Designing a nanobody against a Faecalibacterium CAAX protease domain protein

The target is a CAAX prenyl protease 2/Lysostaphin resistance protein A-like domain-containing protein from Faecalibacterium, and the sequence used may be just one domain. The site brings together a short strand, its flanking loops and a helix near the C-terminus.

Target sequence: MNKIEKGPAFWKAFGQAAALWAAVAVAGSLLLPGGSMTLPEEPEKMGWTVLRVCAVLPLGEELIFRGGVQRLLRPLGPGVALAGQAVLFAAAHGSAEAKIYAFAMGLVFGRAVEHTGRLWPGMGLHCLNNCIVLAGCLAERGLG

Starting nanobody: EVQLVESGGGLVQAGGSLRLSCVASGITLSGRSLAWYRQPPGNERDWVATIFRGRTIYADSVKGRFTVSRDNAKNTLYLQMNSLEPEDTATYYCWDHSEKIWGQGTLVTVSS

Computed backbone of the complex, before any changes:
Amino acid sequence: MNKIEKGPAFWKAFGQAAALWAAVAVAGSLLLPGGSMTLPEEPEKMGWTVLRVCAVLPLGEELIFRGGVQRLLRPLGPGVALAGQAVLFAAAHGSAEAKIYAFAMGLVFGRAVEHTGRLWPGMGLHCLNNCIVLAGCLAERGLG
Amino acid sequence: EVQLVESGGGLVQAGGSLRLSCVASGITLSGRSLAWYRQPPGNERDWVATIFRGRTIYADSVKGRFTVSRDNAKNTLYLQMNSLEPEDTATYYCWDHSEKIWGQGTLVTVSS
């Protein structure tokens, strides 16, 4: 689907993407708590960690999978493009829990591209997702 | 009474491996936020790693060398330490956030 104008239809599609993202994020936090993360000990390195996790990685992943893979698969139909990029996105993750979560989120972000024609709604949600995950890890470190 | 007891410390040469254990009594470790800390001689206590449910979080200095795990059947928290360096020399402590308690610690000495 090509870009749609920023109006009521666009904001409805964006709202649906945000709702789906929130549902997957909540379900993942309840059902898939596993995984491993490294945090810097030195406060001066925390700025680079935040930038990398919350911006560089999610934006790069959206460009590759939604801007690249989904676009290249689109001639095979929107369903194949959506599923294909989500499978490949999941495959780029290490653990089984990470693959399941990534697959679900790949479907959310890919659907946002199909319904809005734009990358930035999914980019925004992906960045937000990673900020929330990082904030949770920092809170758990402070709890420990 | 709630207690955490660390064990498994000792003298090991650089490059060696050691597994620390933290056995809990009076509580069940399942689902808790648990952490390993270490205190090098003459220094403050430093965070090493945290486990919460199935998620593990590590300090940069131990990345790829240390692994935290939990055996719920034995009510025991583990710290597998590989590729040990002299800088890892410290007293290692187990911490339970919920009860706000420390273990007594187990000394790890890494010789060069």

Residues are numbered sequentially along each chain, without an antibody numbering scheme. Every structure and outcome here is computed, so the effects are plausible predictions that no experiment has checked. Each trial modifies the best design so far, called the incumbent.

1. Problem: What happens on changing alanine 59 to proline in the binder's CDR2 loop? Solution: The substitution is predicted to be beneficial. The starting design has no reliable docking position, whereas this one settles with Pro59 against target Glu41. Proline restricts the backbone and may hold the loop in a shape that suits the site. This design becomes the incumbent.

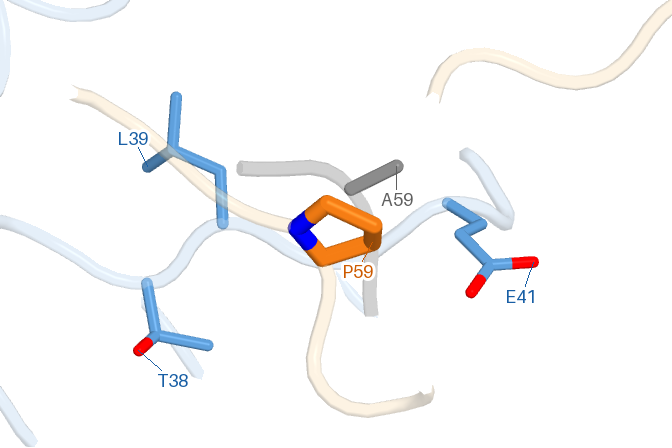
Alanine 59 to proline near target Thr38, Leu39 and Glu41, with the old side chain gray, the new one orange and target residues blue. Throughout, dashed lines are the polar contacts of just the one model drawn; only those that persist from model to model count as bonds in the text.

2. Problem: How does the design respond to isoleucine 57 to valine, also in CDR2? Solution: Predicted affinity falls. Ile57 rests against target Leu39, Cys137 and Arg141, bridging strand and helix, but with valine the model cannot place the binder confidently. The interface may depend on that extra carbon at this stage, and isoleucine stays.

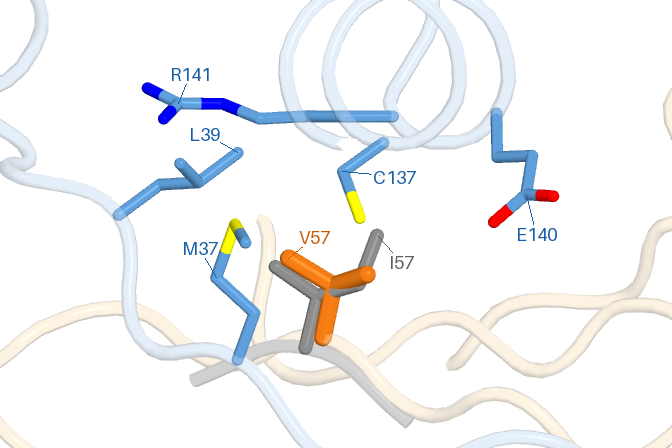
Isoleucine 57 to valine, with target Leu39, Cys137 and Arg141.

3. Problem: What does tyrosine 58 to serine do in CDR2? Solution: The variant underperforms in silico and is dropped. Tyr58 forms backbone-to-backbone hydrogen bonds with target Met37 and Leu39, like a neighboring strand in a sheet. Serine could make the same bonds, yet no dependable pose emerges. Perhaps a small polar side chain supports the strand less well.

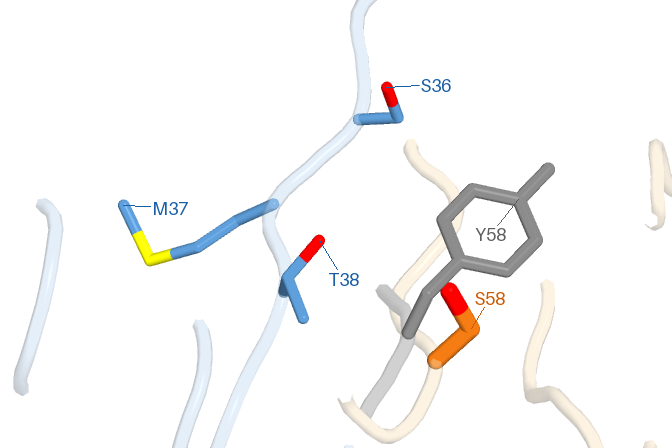
Tyrosine 58 to serine beside target Ser36, Met37 and Thr38.

4. Problem: Over in CDR3, what follows from histidine 97 to lysine? Solution: Predicted affinity rises. His97 hydrogen-bonds to the backbone of target Arg141, while Lys97 bonds to the backbone of target Ala139 and forms a salt bridge with Glu140. Binder Trp47, Thr56 and Asp60 lose contacts with target Leu39, Gly35 and Thr38, respectively, but the charge pairing seems to outweigh this. Lysine is carried forward.

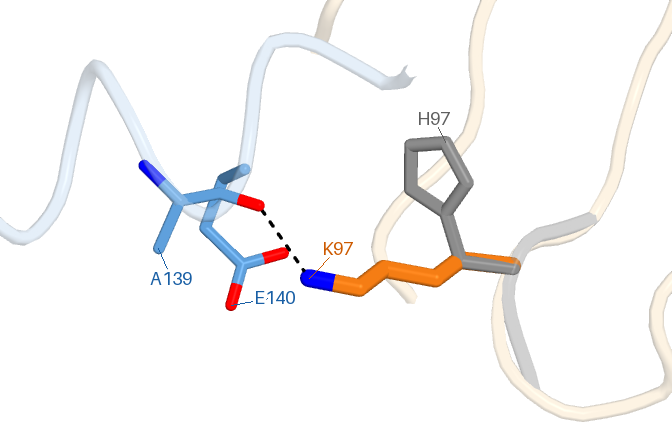
Histidine 97 to lysine near target Ala139 and Glu140, with the old binder laid onto the new pose.

5. Problem: What is the effect of arginine 55 to glycine in CDR2? Solution: This design outperforms the incumbent in silico and replaces it. Arg55 lies against target Cys137, whereas Gly55 only grazes target Gly34 and Gly35. Binder Trp47 gains contact with target Gly142, and binder Phe52 with target Gly136. Binder Thr50 trades packing on target Arg141 for a hydrogen bond to the Glu140 backbone, and Lys97 loses its bond to Ala139. Removing the long side chain may let the binder sit better against the helix.

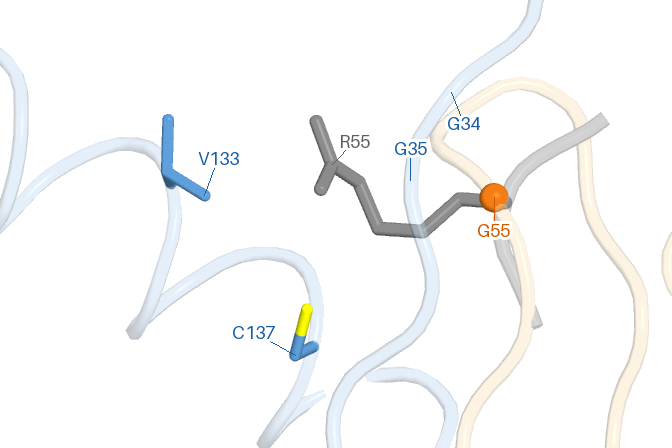
Arginine 55 to glycine, with target Gly34, Gly35 and Cys137.

6. Problem: How does serine 98 to glutamate fare in CDR3? Solution: It is predicted to be neutral. Neither residue touches the target consistently, so the new charge has no obvious partner. Binder Phe52 loses contact with target Gly136 at no apparent cost, and the incumbent stands.

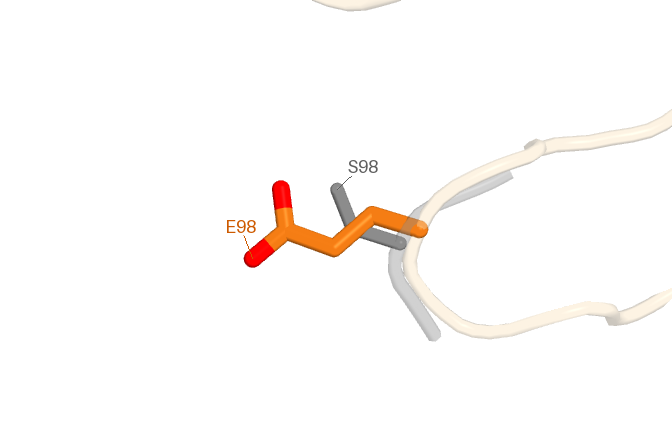
Serine 98 to glutamate, with no target residue close enough to draw.

7. Problem: What comes of combining leucine 29 to isoleucine in CDR1, isoleucine 57 to valine in CDR2 and serine 98 to glutamate in CDR3? Solution: Predicted affinity increases, and all three are kept. Positions 29 and 98 make no lasting target contact before or after. Ile57 touches target Met37, Cys137, Glu140 and Arg141, while Val57 touches Leu39, Cys137 and Glu140. No single substitution can take the credit, but valine's different showing in trial 2 suggests that its effect depends on the rest of the binder.

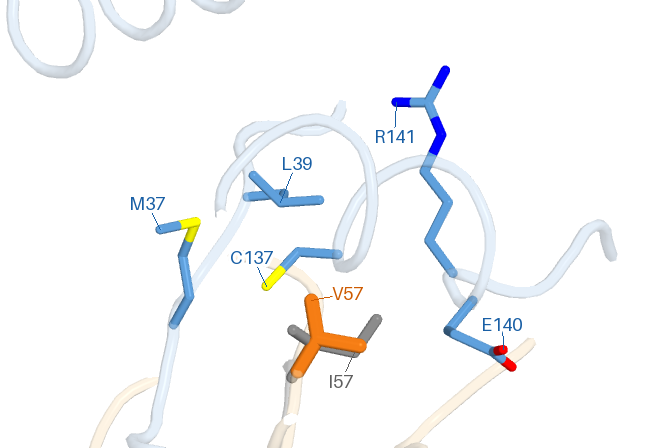
Isoleucine 57 to valine among target Met37, Leu39, Cys137, Glu140 and Arg141.

8. Problem: Back in CDR2, what does proline 59 to leucine bring? Solution: Predicted affinity is lower, so proline remains. Both residues contact target Glu41. Binder Tyr37 gains contacts with target Gly142 and Leu143, and binder Trp47 with target Leu39, but Phe52 leaves target Gly136 and Val57 leaves target Glu140. With both alanine and leucine trailing it, proline probably contributes by shaping the backbone.

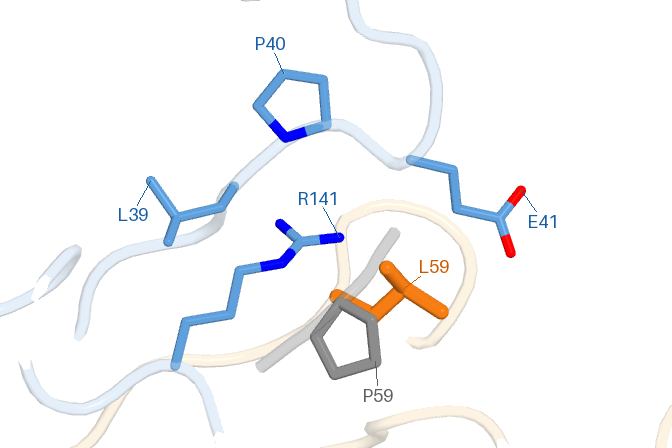
Proline 59 to leucine near target Leu39, Pro40 and Glu41.

9. Problem: What happens with tyrosine 58 to leucine in CDR2? Solution: Predicted affinity is essentially unchanged. Leu58 keeps the backbone hydrogen bonds to target Met37 and Leu39, so the aromatic ring appears dispensable. The incumbent retains tyrosine.

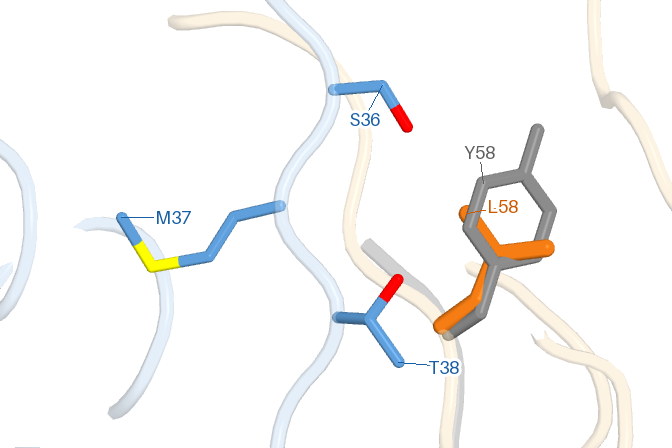
Tyrosine 58 to leucine alongside target Ser36, Met37 and Thr38.

10. Problem: How do valine 57 to tyrosine and tyrosine 58 to leucine in CDR2 combine with lysine 97 to phenylalanine in CDR3? Solution: Predicted affinity falls sharply, and the set is discarded. No convincing complex forms. Phenylalanine cannot replace Lys97's salt bridge to target Glu140, and tyrosine may be too big for Val57's place among target Leu39, Cys137 and Glu140. Leu58 is neutral alone, so suspicion falls on the other two, which this trial cannot separate.

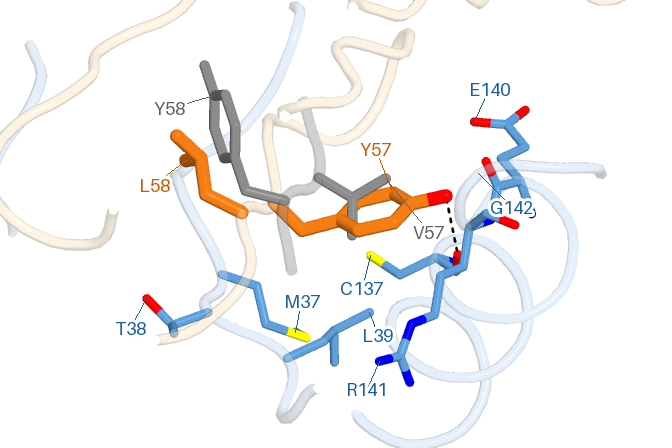
Valine 57 to tyrosine and tyrosine 58 to leucine, with target Met37, Leu39, Cys137 and Glu140.

11. Problem: What results from serine 33 to histidine in CDR1, together with glycine 55 to aspartate and proline 59 to isoleucine in CDR2? Solution: The combination is predicted to be strongly deleterious and is not kept. In the incumbent, Ser33 hydrogen-bonds to target Glu140, Gly55 skims target Gly34 and Gly35, and Pro59 meets target Glu41. The variant has no trustworthy pose. Added bulk at 33 or 55, or the loss of proline's constraint, could each contribute.

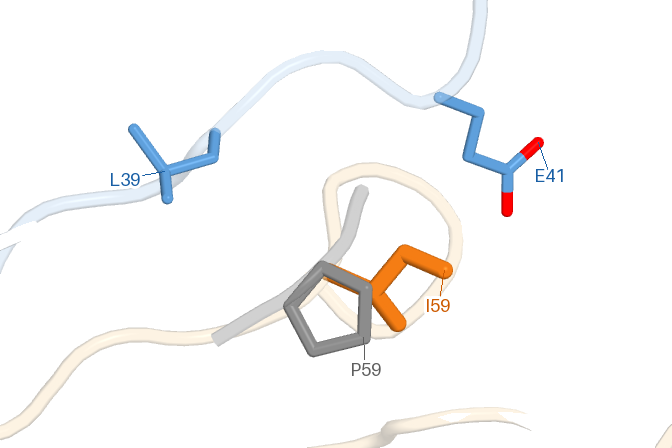
Proline 59 to isoleucine beside target Leu39 and Glu41.

12. Problem: What does glycine 55 to alanine do in CDR2? Solution: Predicted affinity decreases, and glycine stays. Where Gly55 merely brushes the target loop, Ala55 presses on target Gly34, and binder Val57 loses contact with target Glu140. Since glycine also beats arginine, this position may need minimal bulk or a backbone shape that glycine adopts most easily.

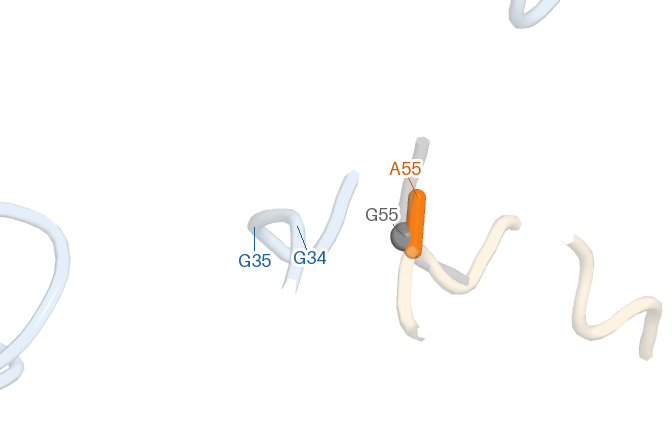
Glycine 55 to alanine next to target Gly34 and Gly35.

13. Problem: Within CDR2, what follows from phenylalanine 52 to serine, valine 57 to phenylalanine and proline 59 to threonine? Solution: The variant underperforms badly in silico and is set aside. The model finds no secure placement. Serine removes the ring that covers target Gly136, Cys137 and Glu140, phenylalanine may crowd Val57's spot between strand and helix, and threonine replaces the proline at target Glu41. Their individual shares of the loss are unknown.

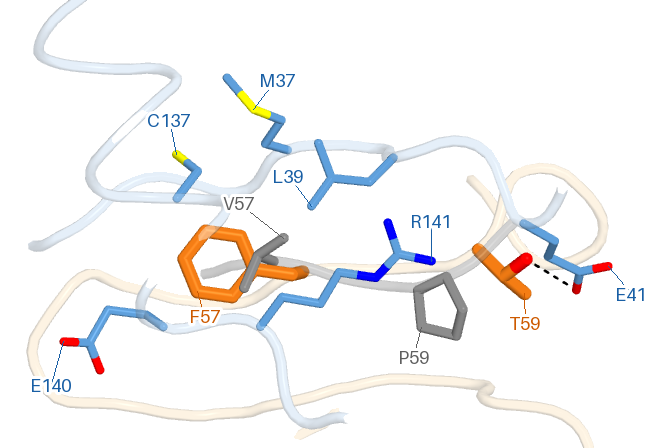
Valine 57 to phenylalanine and proline 59 to threonine, with target Leu39, Glu41, Cys137 and Glu140.

14. Problem: How does tyrosine 58 to methionine fare in CDR2? Solution: The substitution is predicted to be neutral, leaving the incumbent in place. Met58 preserves the backbone pairing with target Met37 and Leu39. Tyrosine, leucine and methionine perform alike while serine does worse in an earlier design, suggesting that a sizeable, largely nonpolar side chain suffices.

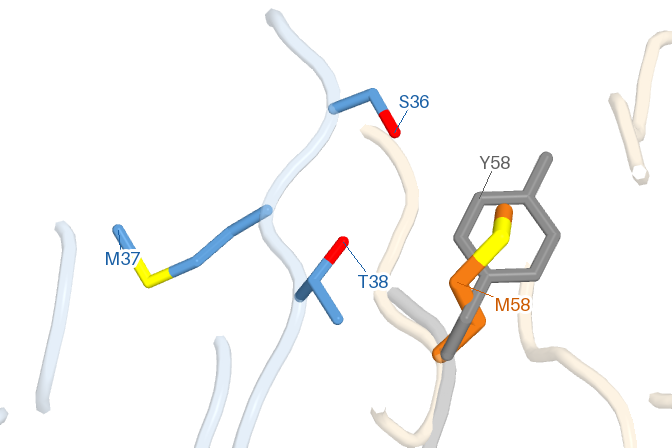
Tyrosine 58 to methionine by target Ser36, Met37 and Thr38.

15. Problem: What is the effect of threonine 50 to asparagine in CDR2? Solution: Predicted affinity is lower, and threonine is retained. Asn50 keeps the hydrogen bond to the target Glu140 backbone but loses Thr50's packing on that residue. Binder Tyr37 and Trp102 gain contact with target Gly144, while Phe52 and Val57 lose target Gly136 and Glu140, respectively. Binder Asp60 also approaches the like-charged target Glu42. Looser helix packing and repulsion may both play a part.

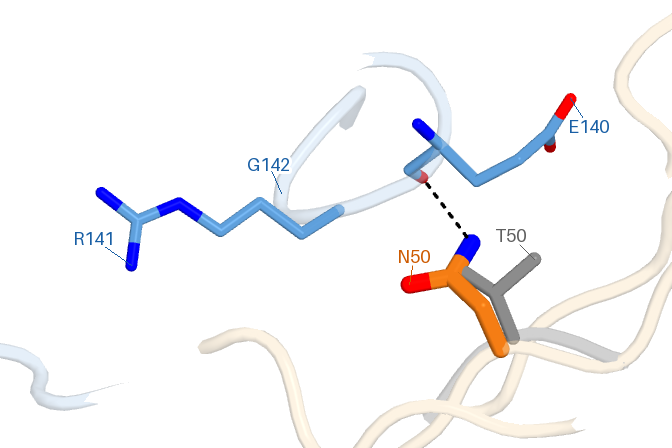
Threonine 50 to asparagine near target Glu140, Arg141 and Gly142.

The best design overall comes from trial 7 and carries Ile29, Gly55, Val57, Pro59, Lys97 and Glu98. It far outperforms the starting nanobody in silico, although its predicted interface is only moderately confident.

Final nanobody: EVQLVESGGGLVQAGGSLRLSCVASGITISGRSLAWYRQPPGNERDWVATIFRGGTVYPDSVKGRFTVSRDNAKNTLYLQMNSLEPEDTATYYCWDKEEKIWGQGTLVTVSS

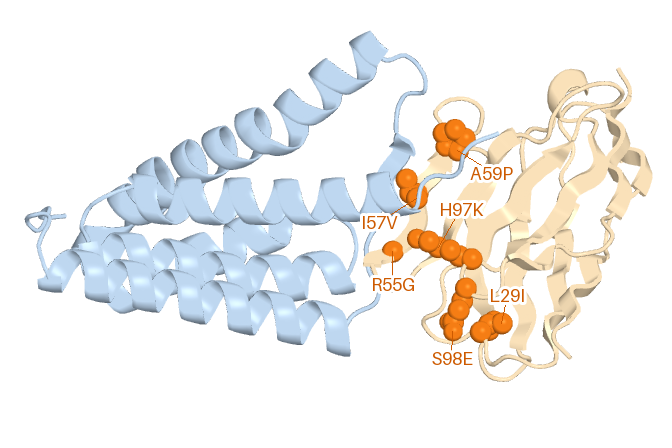
The whole final complex, with the target pale blue, the binder pale orange and side chains that differ from the start as orange spheres.

What does this target want from a binder? The predictions favor backbone pairing along its strand: binder Thr56 with target Gly35 and Met37, Tyr58 with Met37 and Leu39, and Asp60 with Leu39. Binder Ser61 and Lys63 add contacts to target Glu41 and Thr38. Within that stretch, the preference is for glycine at 55, a branched aliphatic residue at 57, a sizeable hydrophobic residue at 58 and proline at 59.

On the helix, the predictions favor surrounding target Glu140 with a positive charge at binder position 97, a hydrogen bond from Ser33 and both bonding and packing from Thr50. Binder Phe52 covers the adjoining helix surface, and Trp47 rests on target Arg141 and Gly142.

The model disfavors side chains at 55, serine at 58, asparagine at 50 and replacing Pro59. Aromatic residues at 57 also look risky, though they appear only in combinations. New contacts near the target's tail do not seem to repay lost packing around Gly136 and Glu140.